Target, adenosylcobinamide kinase from Eubacteriales: MNCELKNASHFITKGCLNLILIFGGAYSGKLSFVKEKFGILDEEVLTLDNIDNLEIDFSKKVINNFHMFTYKMSLENKDPLQYILENKDLFKEKIIISDDICQGIVPLKKEDRFWRENTGRCLQYISSNSKAIYRVFCGIPMVIKDDE
Starting binder, a 70-residue minibinder: SDVMARFERIKAEVENDPEAREALQQDVREYSELVRRAENGELPEGYVVKPSEENRMIHRMFVEYFKSQQ

Modelled complex:
């Protein structure tokens, strides 16, 4: 973890993707914050809320519910981090919104634990390649990482 | 007072929604852990956790609220 984050703080690594990550609880108001902060229109948002169609539409600026994409990949025994790595150019400059599912009560089912692990690895990579990170709690953003 | 109004509104919103209430309680715990790690220098290099006064106030209100419910 720490070694990867140190590497990700290199300007070259950050400059390659320039992501923005917003995370927090399921009911924290993340999407509303993103729309207001960045002037995002509804048509610019991909919301991953249909289990039968969780394909990422890279024509959208905002990928909302990224944890659902990692959920689908985990159910299919696929590696969502590998997917990001293989599609880095398509992810450049995106705003990623995800629930924070990596802590709390450990699920009893293996597939739910696999989902948490996969999501955690993705969010660590996204965090390392983000120019800004916000945690939203009760509708109030907290700056976690902010580039100059 | 704006923070107090927000606290009361969210409390009312979760009152009759057990799933939302559980999610809020978990989010309170995760926020607490994040702040604790930041204060103890346990966060990765490059991370700055700068809670606003509004962040601190509303978090404290919900910590006490859930504590009183036990």
């Amino acid at each position: 973890m720490n070694c990867e984050l140190k590497n990700a703080s290199h300007f070259i690594t950050k400059g390659c993707l320039n992501l923005i990550l917003i995370f927090g609880g399921a009911y924290s108001g993340k999407l509303s914050f993103v729309k207001e902060k960045f002037g995002i229109l509804d048509e610019e948002v991909l919301t991953l809320d249909n289990i039968d169609n969780l394909e990422i539409d890279f024509s959208k600026k905002v990928i909302n519910n990224f944890h659902m994409f990692t959920y689908k990949m985990s159910l299919e025994n696929k590696d969502p981090l590998q997917y990001i790595l293989e599609n880095k150019d398509l992810f450049k400059e995106k705003i990623i919104i995800s629930d924070d599912i990596c802590q709390g009560i450990v699920p009893l089912k293996k597939e739910d634990r696999f989902w948490r692990e996969n999501t955690g690895r993705c969010l660590q990579y996204i965090s390392s390649n983000s120019k800004a990170i916000y945690r939203v709690f009760c509708g109030i953003p907290m700056v976690i990482k902010d580039d100059e | 007072s704006d923070v107090m109004a927000r606290f009361e509104r969210i409390k009312a919103e979760v009152e009759n929604d057990p799933e939302a209430r559980e999610a809020l309680q978990q989010d309170v715990r995760e926020y607490s852990e994040l702040v604790r790690r930041a204060e103890n220098g346990e966060l990765p290099e490059g991370y700055v956790v700068k809670p606003s006064e509004e962040n601190r106030m509303i978090h404290r209100m919900f910590v006490e609220y859930f504590k009183s419910q036990q």

The binder's site on the target combined a greasy strand surface, F137 to I144 with F23 and I133 beside it, and a more polar edge containing D100, Q103 and R135. Y27 lay in a nearby loop. In the starting design, helix 1 of the binder placed R6 and I10 near the target's C138 and I140. Helix 2 ran from A20 and A23, against the target's Y27, through D27, which paired with the target's R135, to Y31 and L34. The loop from Y47 to P51 lay along the target's I133, M142 and I144, and helix 3 contributed E54, N55, I58, H59 and F62. All structures, and the effects of all mutations, were computed from predicted complexes; none was measured.

The first mutant carried E30S in helix 2 and was predicted to strengthen binding. E30 had formed a salt bridge with the target's R135 but also sat close to the target's D100, which has the same charge. S30 hydrogen-bonded to both residues and still touched the target's Q103. Removing the repulsion from D100 probably outweighed losing the salt bridge, especially as the binder's D27 also paired with R135. E30S was carried forward.

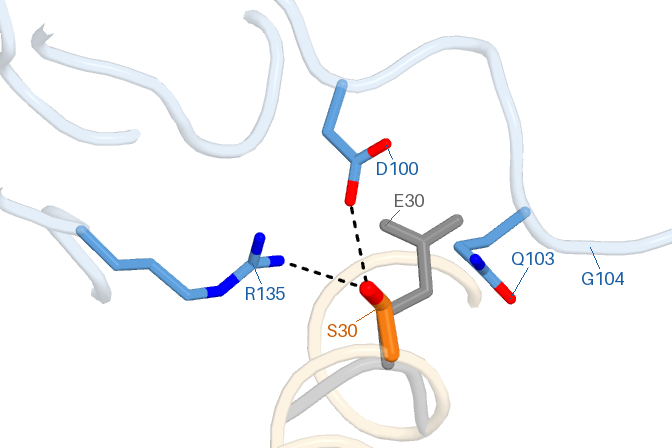
E30S in helix 2 of the binder, with the old side chain in gray, the new one in orange and the target's D100, Q103, G104 and R135 in blue. These views use one predicted model apiece and draw its polar contacts as dashes; a bond that most other predictions lack is treated as absent in the text.

Y31F, one turn of helix 2 away from S30, was predicted to be neutral. Y31 had packed on the target's F137 and M142, and F31 did the same. The two side chains differ only by a hydroxyl, which had no recorded hydrogen bond to the target, so its removal plausibly cost little. The running best kept Y31.

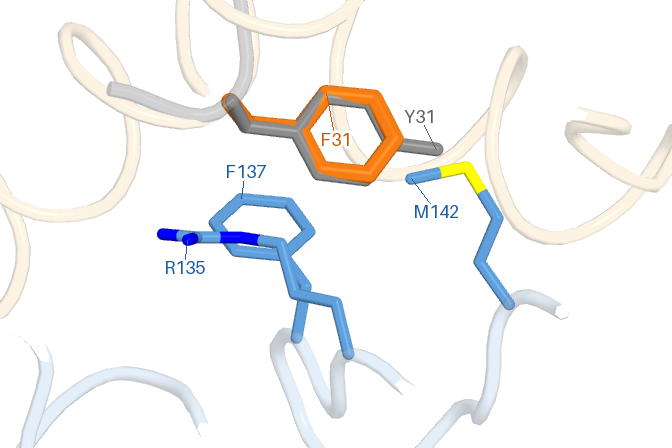
Y31F in helix 2, shown with the target's R135, F137 and M142.

The S30Q mutant returned to the position changed by E30S, and was expected to leave affinity about the same. Q30 hydrogen-bonded to the target's R135 and to the backbone of D100 and Q103, whereas S30 had bonded to D100 and R135. Both side chains are polar and uncharged, which may be why the extra reach of glutamine made no clear difference. S30 was retained.

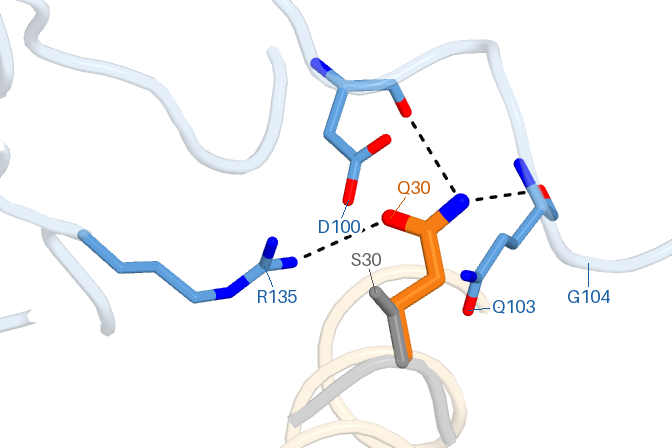
S30Q in helix 2, shown with the target's D100, Q103, G104 and R135.

Y47W, in the loop before helix 3, was predicted to stabilize the complex. Y47 had packed on the target's I133 and I144; W47 kept both contacts and added F23. The larger aromatic surface of tryptophan likely suited this hydrophobic patch. The mutation joined E30S in the running best.

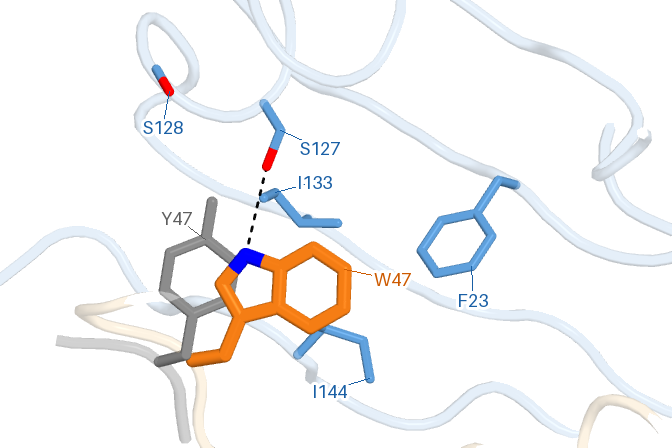
Y47W in the loop before helix 3, shown with the target's F23, S127, S128, I133 and I144.

Y31F was then repeated with W47 in place, and was again predicted to be neutral. F31 held the target's F137 and M142 as Y31 had, and also touched R135. That added contact brought no visible benefit, and the hydroxyl again appeared dispensable. The running best was unchanged.

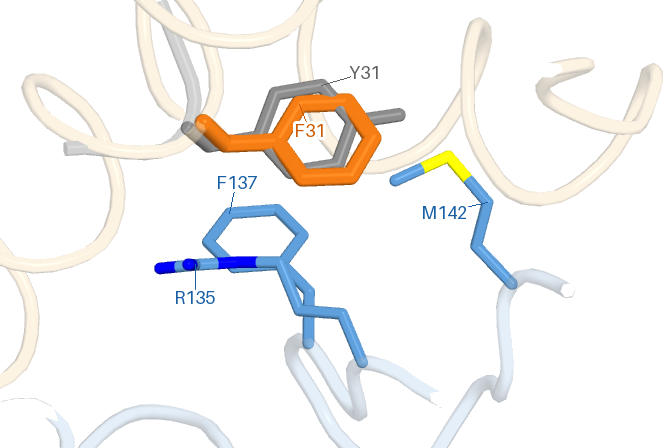
Y31F in the background containing W47, shown with the target's R135, F137 and M142.

V28A, also in helix 2, had no clear predicted effect on binding. V28 had packed on the target's F137, and the smaller A28 still did. The binder's L24 and F62 gained contacts with the same phenylalanine, which may have made up for the lost bulk. V28 stayed.

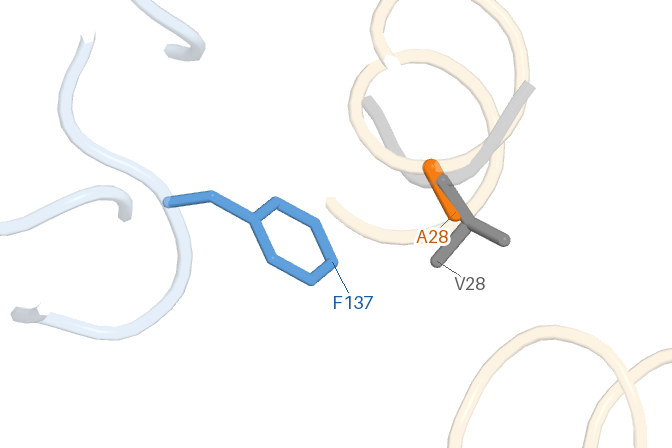
V28A in helix 2, shown with the target's F137.

The next mutant combined R6N and I10L in helix 1, and the pair was predicted to be neutral. R6 had hydrogen-bonded to the backbone of the target's C138 and packed on I140; N6 kept the bond but lost the packing. L10 touched C138 as I10 had. The preserved bond and the similar hydrophobic character of leucine could account for the result, although the two mutations were not separated. Neither was adopted.

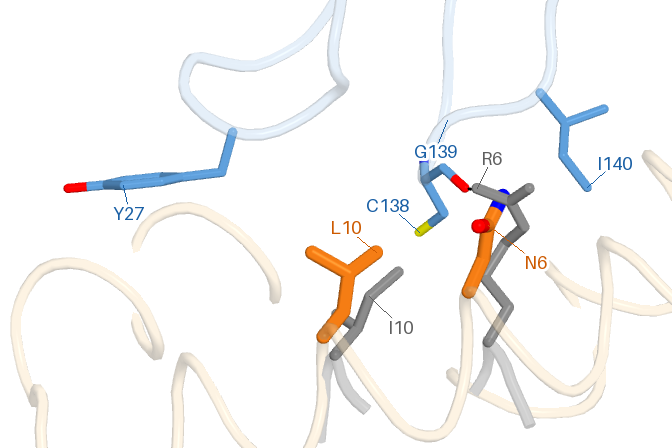
R6N and I10L in helix 1, shown with the target's Y27, C138, G139 and I140.

R6D, tested alone, was predicted to weaken binding. D6 made no lasting contact with the target, so both the hydrogen bond to the backbone of C138 and the packing on I140 disappeared. W47 also lost the target's F23, while the backbone of the binder's K50 gained a hydrogen bond with that of V143. The lost bond at position 6 is a likely cause, since N6 had kept it without a clear penalty. R6 remained.

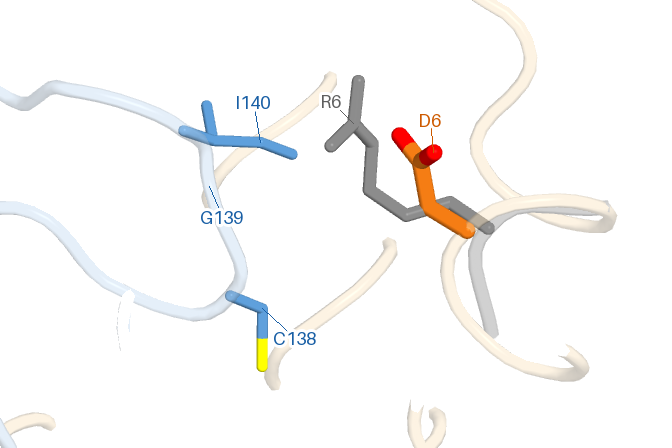
R6D in helix 1, shown with the target's C138, G139 and I140.

L34I, near the end of helix 2, was paired with E54K in helix 3, and the double mutant was expected to reduce affinity. L34 had only grazed the target's R135, M142 and I144, whereas I34 packed on F23 and R135. K54 stayed against I140, as E54 had. These contacts did not explain the decline, and the pairing left it unclear which mutation was responsible. Both were dropped.

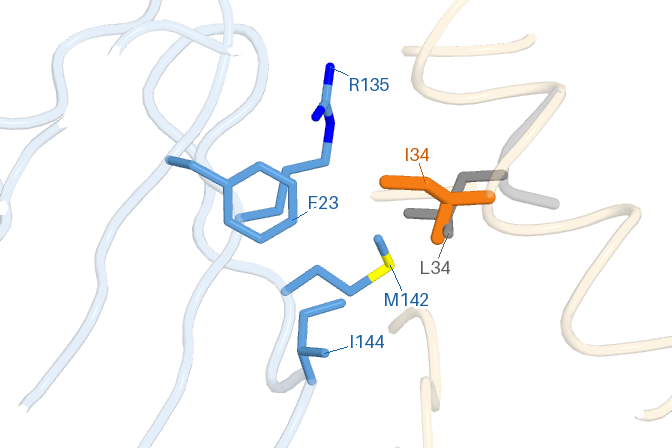
L34I in helix 2, from the mutant that also carried E54K, shown with the target's F23, R135, M142 and I144.

E22P, in helix 2, was predicted to be neutral. Neither E22 nor P22 made a steady contact with the target, which fits the absence of a clear effect. W47 lost its contact with the target's F23, apparently without a noticeable penalty. E22 was kept.

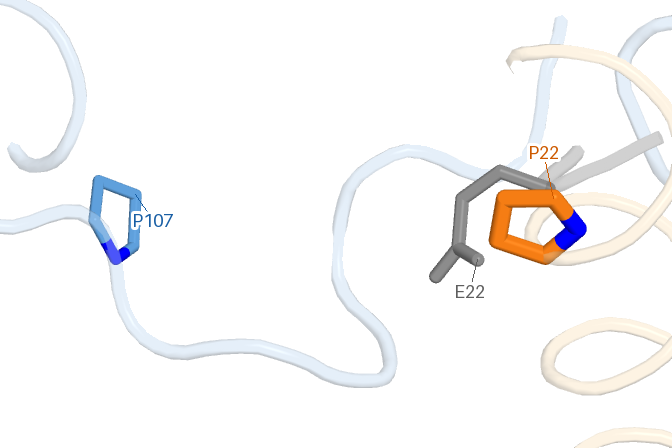
E22P in helix 2, shown with the target's P107.

W47N was predicted to destabilize the complex. W47 had packed on the target's F23, I133 and I144; N47 held only I144. A small polar side chain probably covers this hydrophobic patch poorly. The running best retained W47.

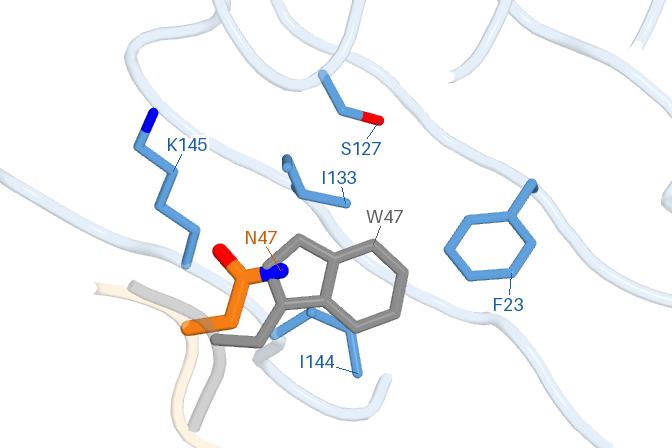
W47N in the loop before helix 3, shown with the target's F23, S127, I133, I144 and K145.

V48F and E54F were introduced together and were predicted to be deleterious as a pair. F48 kept the backbone hydrogen bond with the target's I144 and added packing on V143, I144 and K145, while F54 still touched I140. The contacts therefore gave no reason for the loss, nor could it be assigned to either mutation. V48 and E54 were restored.

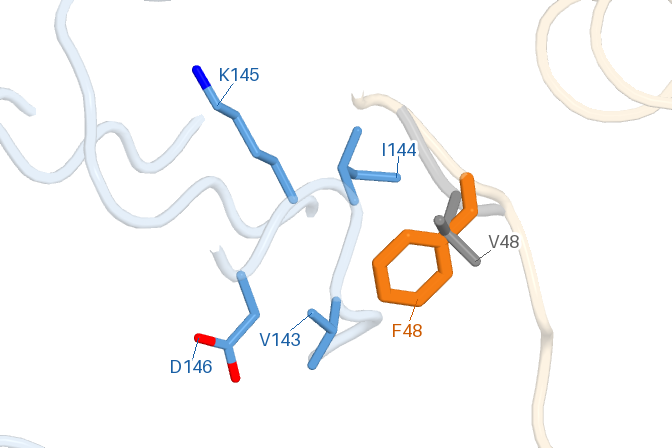
V48F in the loop before helix 3, from the mutant that also carried E54F, shown with the target's V143, I144, K145 and D146.

I58F, in helix 3, was predicted to weaken binding severely. I58 had packed on the target's F137, C138 and I140; F58 kept F137 and I140 but lost C138. The larger, flat ring may have been a poor fit where the compact isoleucine had reached all three residues. I58 was retained.

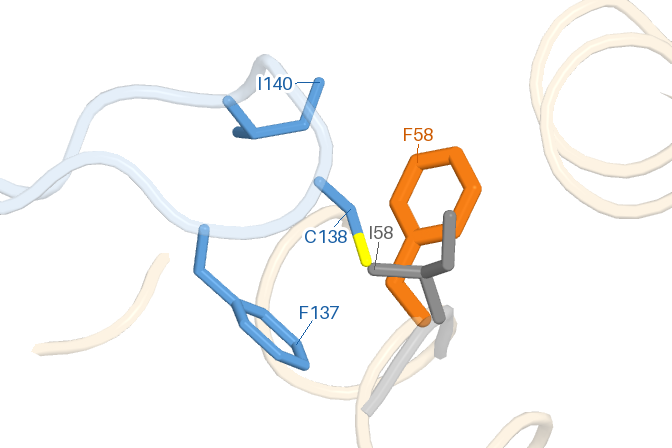
I58F in helix 3, shown with the target's F137, C138 and I140.

F62L, one turn further along helix 3, was also predicted to be deleterious, though less drastically. F62 had packed on the target's C138, whereas L62 touched F137 instead. The smaller, non-aromatic side chain may not have filled the same space. The running best kept F62.

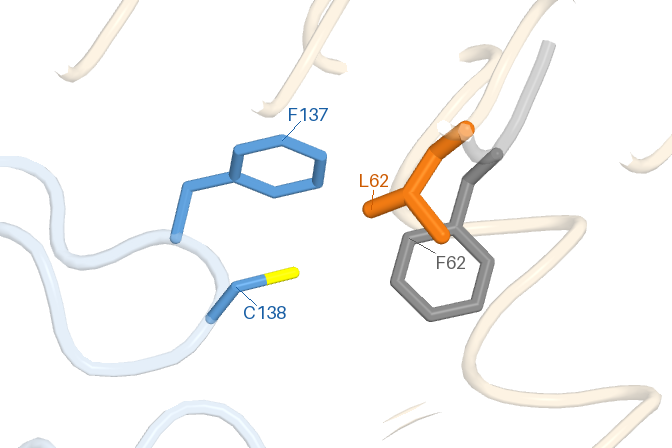
F62L in helix 3, shown with the target's F137 and C138.

A23G, in helix 2, was expected to reduce affinity. A23 had packed on the target's Y27, and G23 made no steady contact. Nearby, A20 also lost Y27, D27 lost its packing on G25, and W47 lost F23. Glycine has no side chain to offer Y27, which probably contributed to the loss. A23 stayed in place.

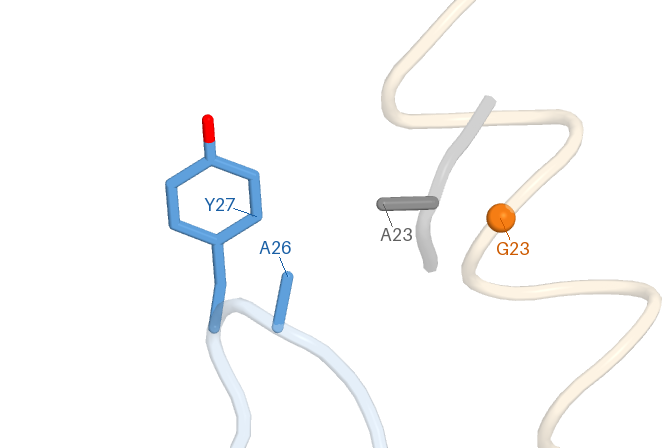
A23G in helix 2, shown with the target's A26 and Y27.

S52Y and I58N were combined in a mutant predicted to destabilize the complex strongly. S52 had only brushed the target's I140, while I58 had packed on F137, C138 and I140. Neither new side chain could be placed reliably. A polar asparagine is a plausible liability in the hydrophobic setting of position 58, but any contribution from S52Y remained unresolved. Both mutations were rejected.

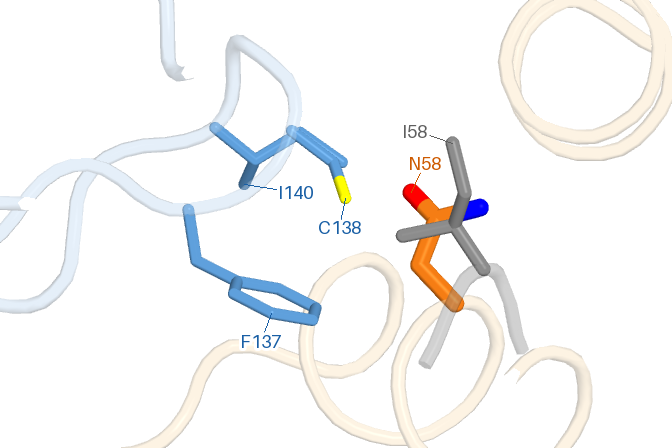
I58N in helix 3, from the mutant that also carried S52Y, shown with the target's F137, C138 and I140.

A20R in helix 2 and V49L in the loop before helix 3 were tested together, and the pair was predicted to be beneficial. R20 still packed on the target's Y27, and the neighboring E19 gained both packing and a hydrogen bond there. L49 kept M142 but lost I144, while the backbone of K50 gained a hydrogen bond with that of V143. The added contacts near Y27 and V143 may have helped, but the gain could not be divided between the mutations. Both entered the running best.

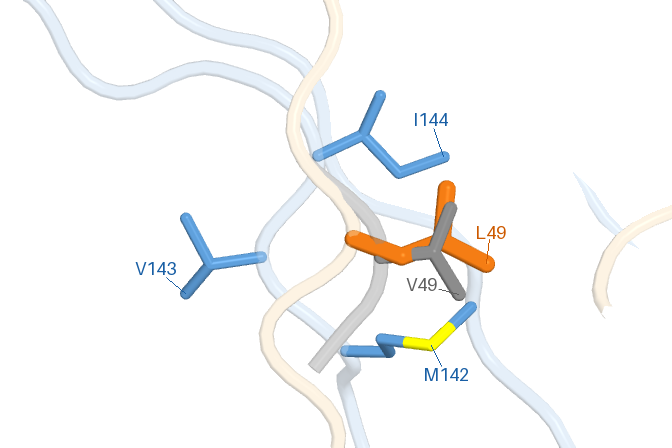
V49L in the loop before helix 3, from the mutant that also carried A20R, shown with the target's M142, V143 and I144.

Y31F was examined once more in this new background, and was predicted to be neutral. F31 retained the target's F137 and M142, while the binder's N55 lost its packing on M142. As before, the hydroxyl seemed to matter little. Y31 was left in place.

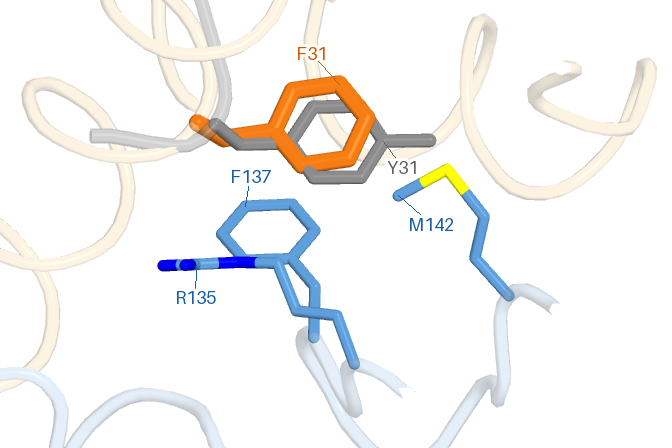
Y31F in the background containing R20 and L49, shown with the target's R135, F137 and M142.

The overall best design therefore carried A20R, E30S, Y47W and V49L, and its predicted binding was far stronger than that of the starting design.

Final binder: SDVMARFERIKAEVENDPERREALQQDVRSYSELVRRAENGELPEGWVLKPSEENRMIHRMFVEYFKSQQ

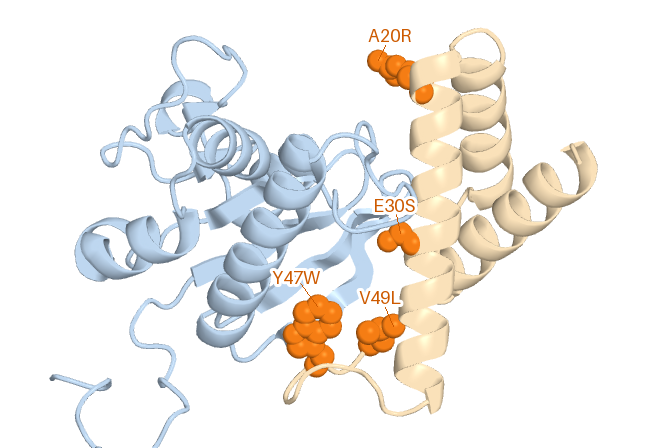
The whole final complex, with the target in pale blue, the binder in pale orange and the side chains that differ from the start shown as orange spheres.

Taken together, the predictions favored a binder that matched a hydrophobic center with selective polar contacts around it. Position 58 was the most sensitive: isoleucine was preferred against the target's F137, C138 and I140, phenylalanine was strongly disfavored, and asparagine fared just as badly in a paired mutant. Position 62 favored phenylalanine over leucine. Position 47 called for a broad aromatic side chain, with tryptophan preferred to tyrosine and asparagine disfavored.

At position 30, near the target's D100 and R135, a polar, uncharged side chain was favored over glutamate, and serine and glutamine were about equally acceptable. Position 6 needed a side chain able to hydrogen-bond to the backbone of C138. Arginine did this, and asparagine was tolerated alongside I10L, but aspartate was not. Alanine was preferred to glycine at position 23, beside the target's Y27.

Other positions were more forgiving. Tyrosine and phenylalanine were interchangeable at position 31, and valine and alanine at position 28. A20R with V49L was favorable only as a tested pair, while the losses with L34I plus E54K and with V48F plus E54F could not be assigned to single residues. The predictions thus advised against negative charge near D100, small polar groups facing the F23, I133 and I144 patch, and changes to I58. They also cautioned against counting contacts alone, because V48F added packing within a mutant that was predicted to bind less well.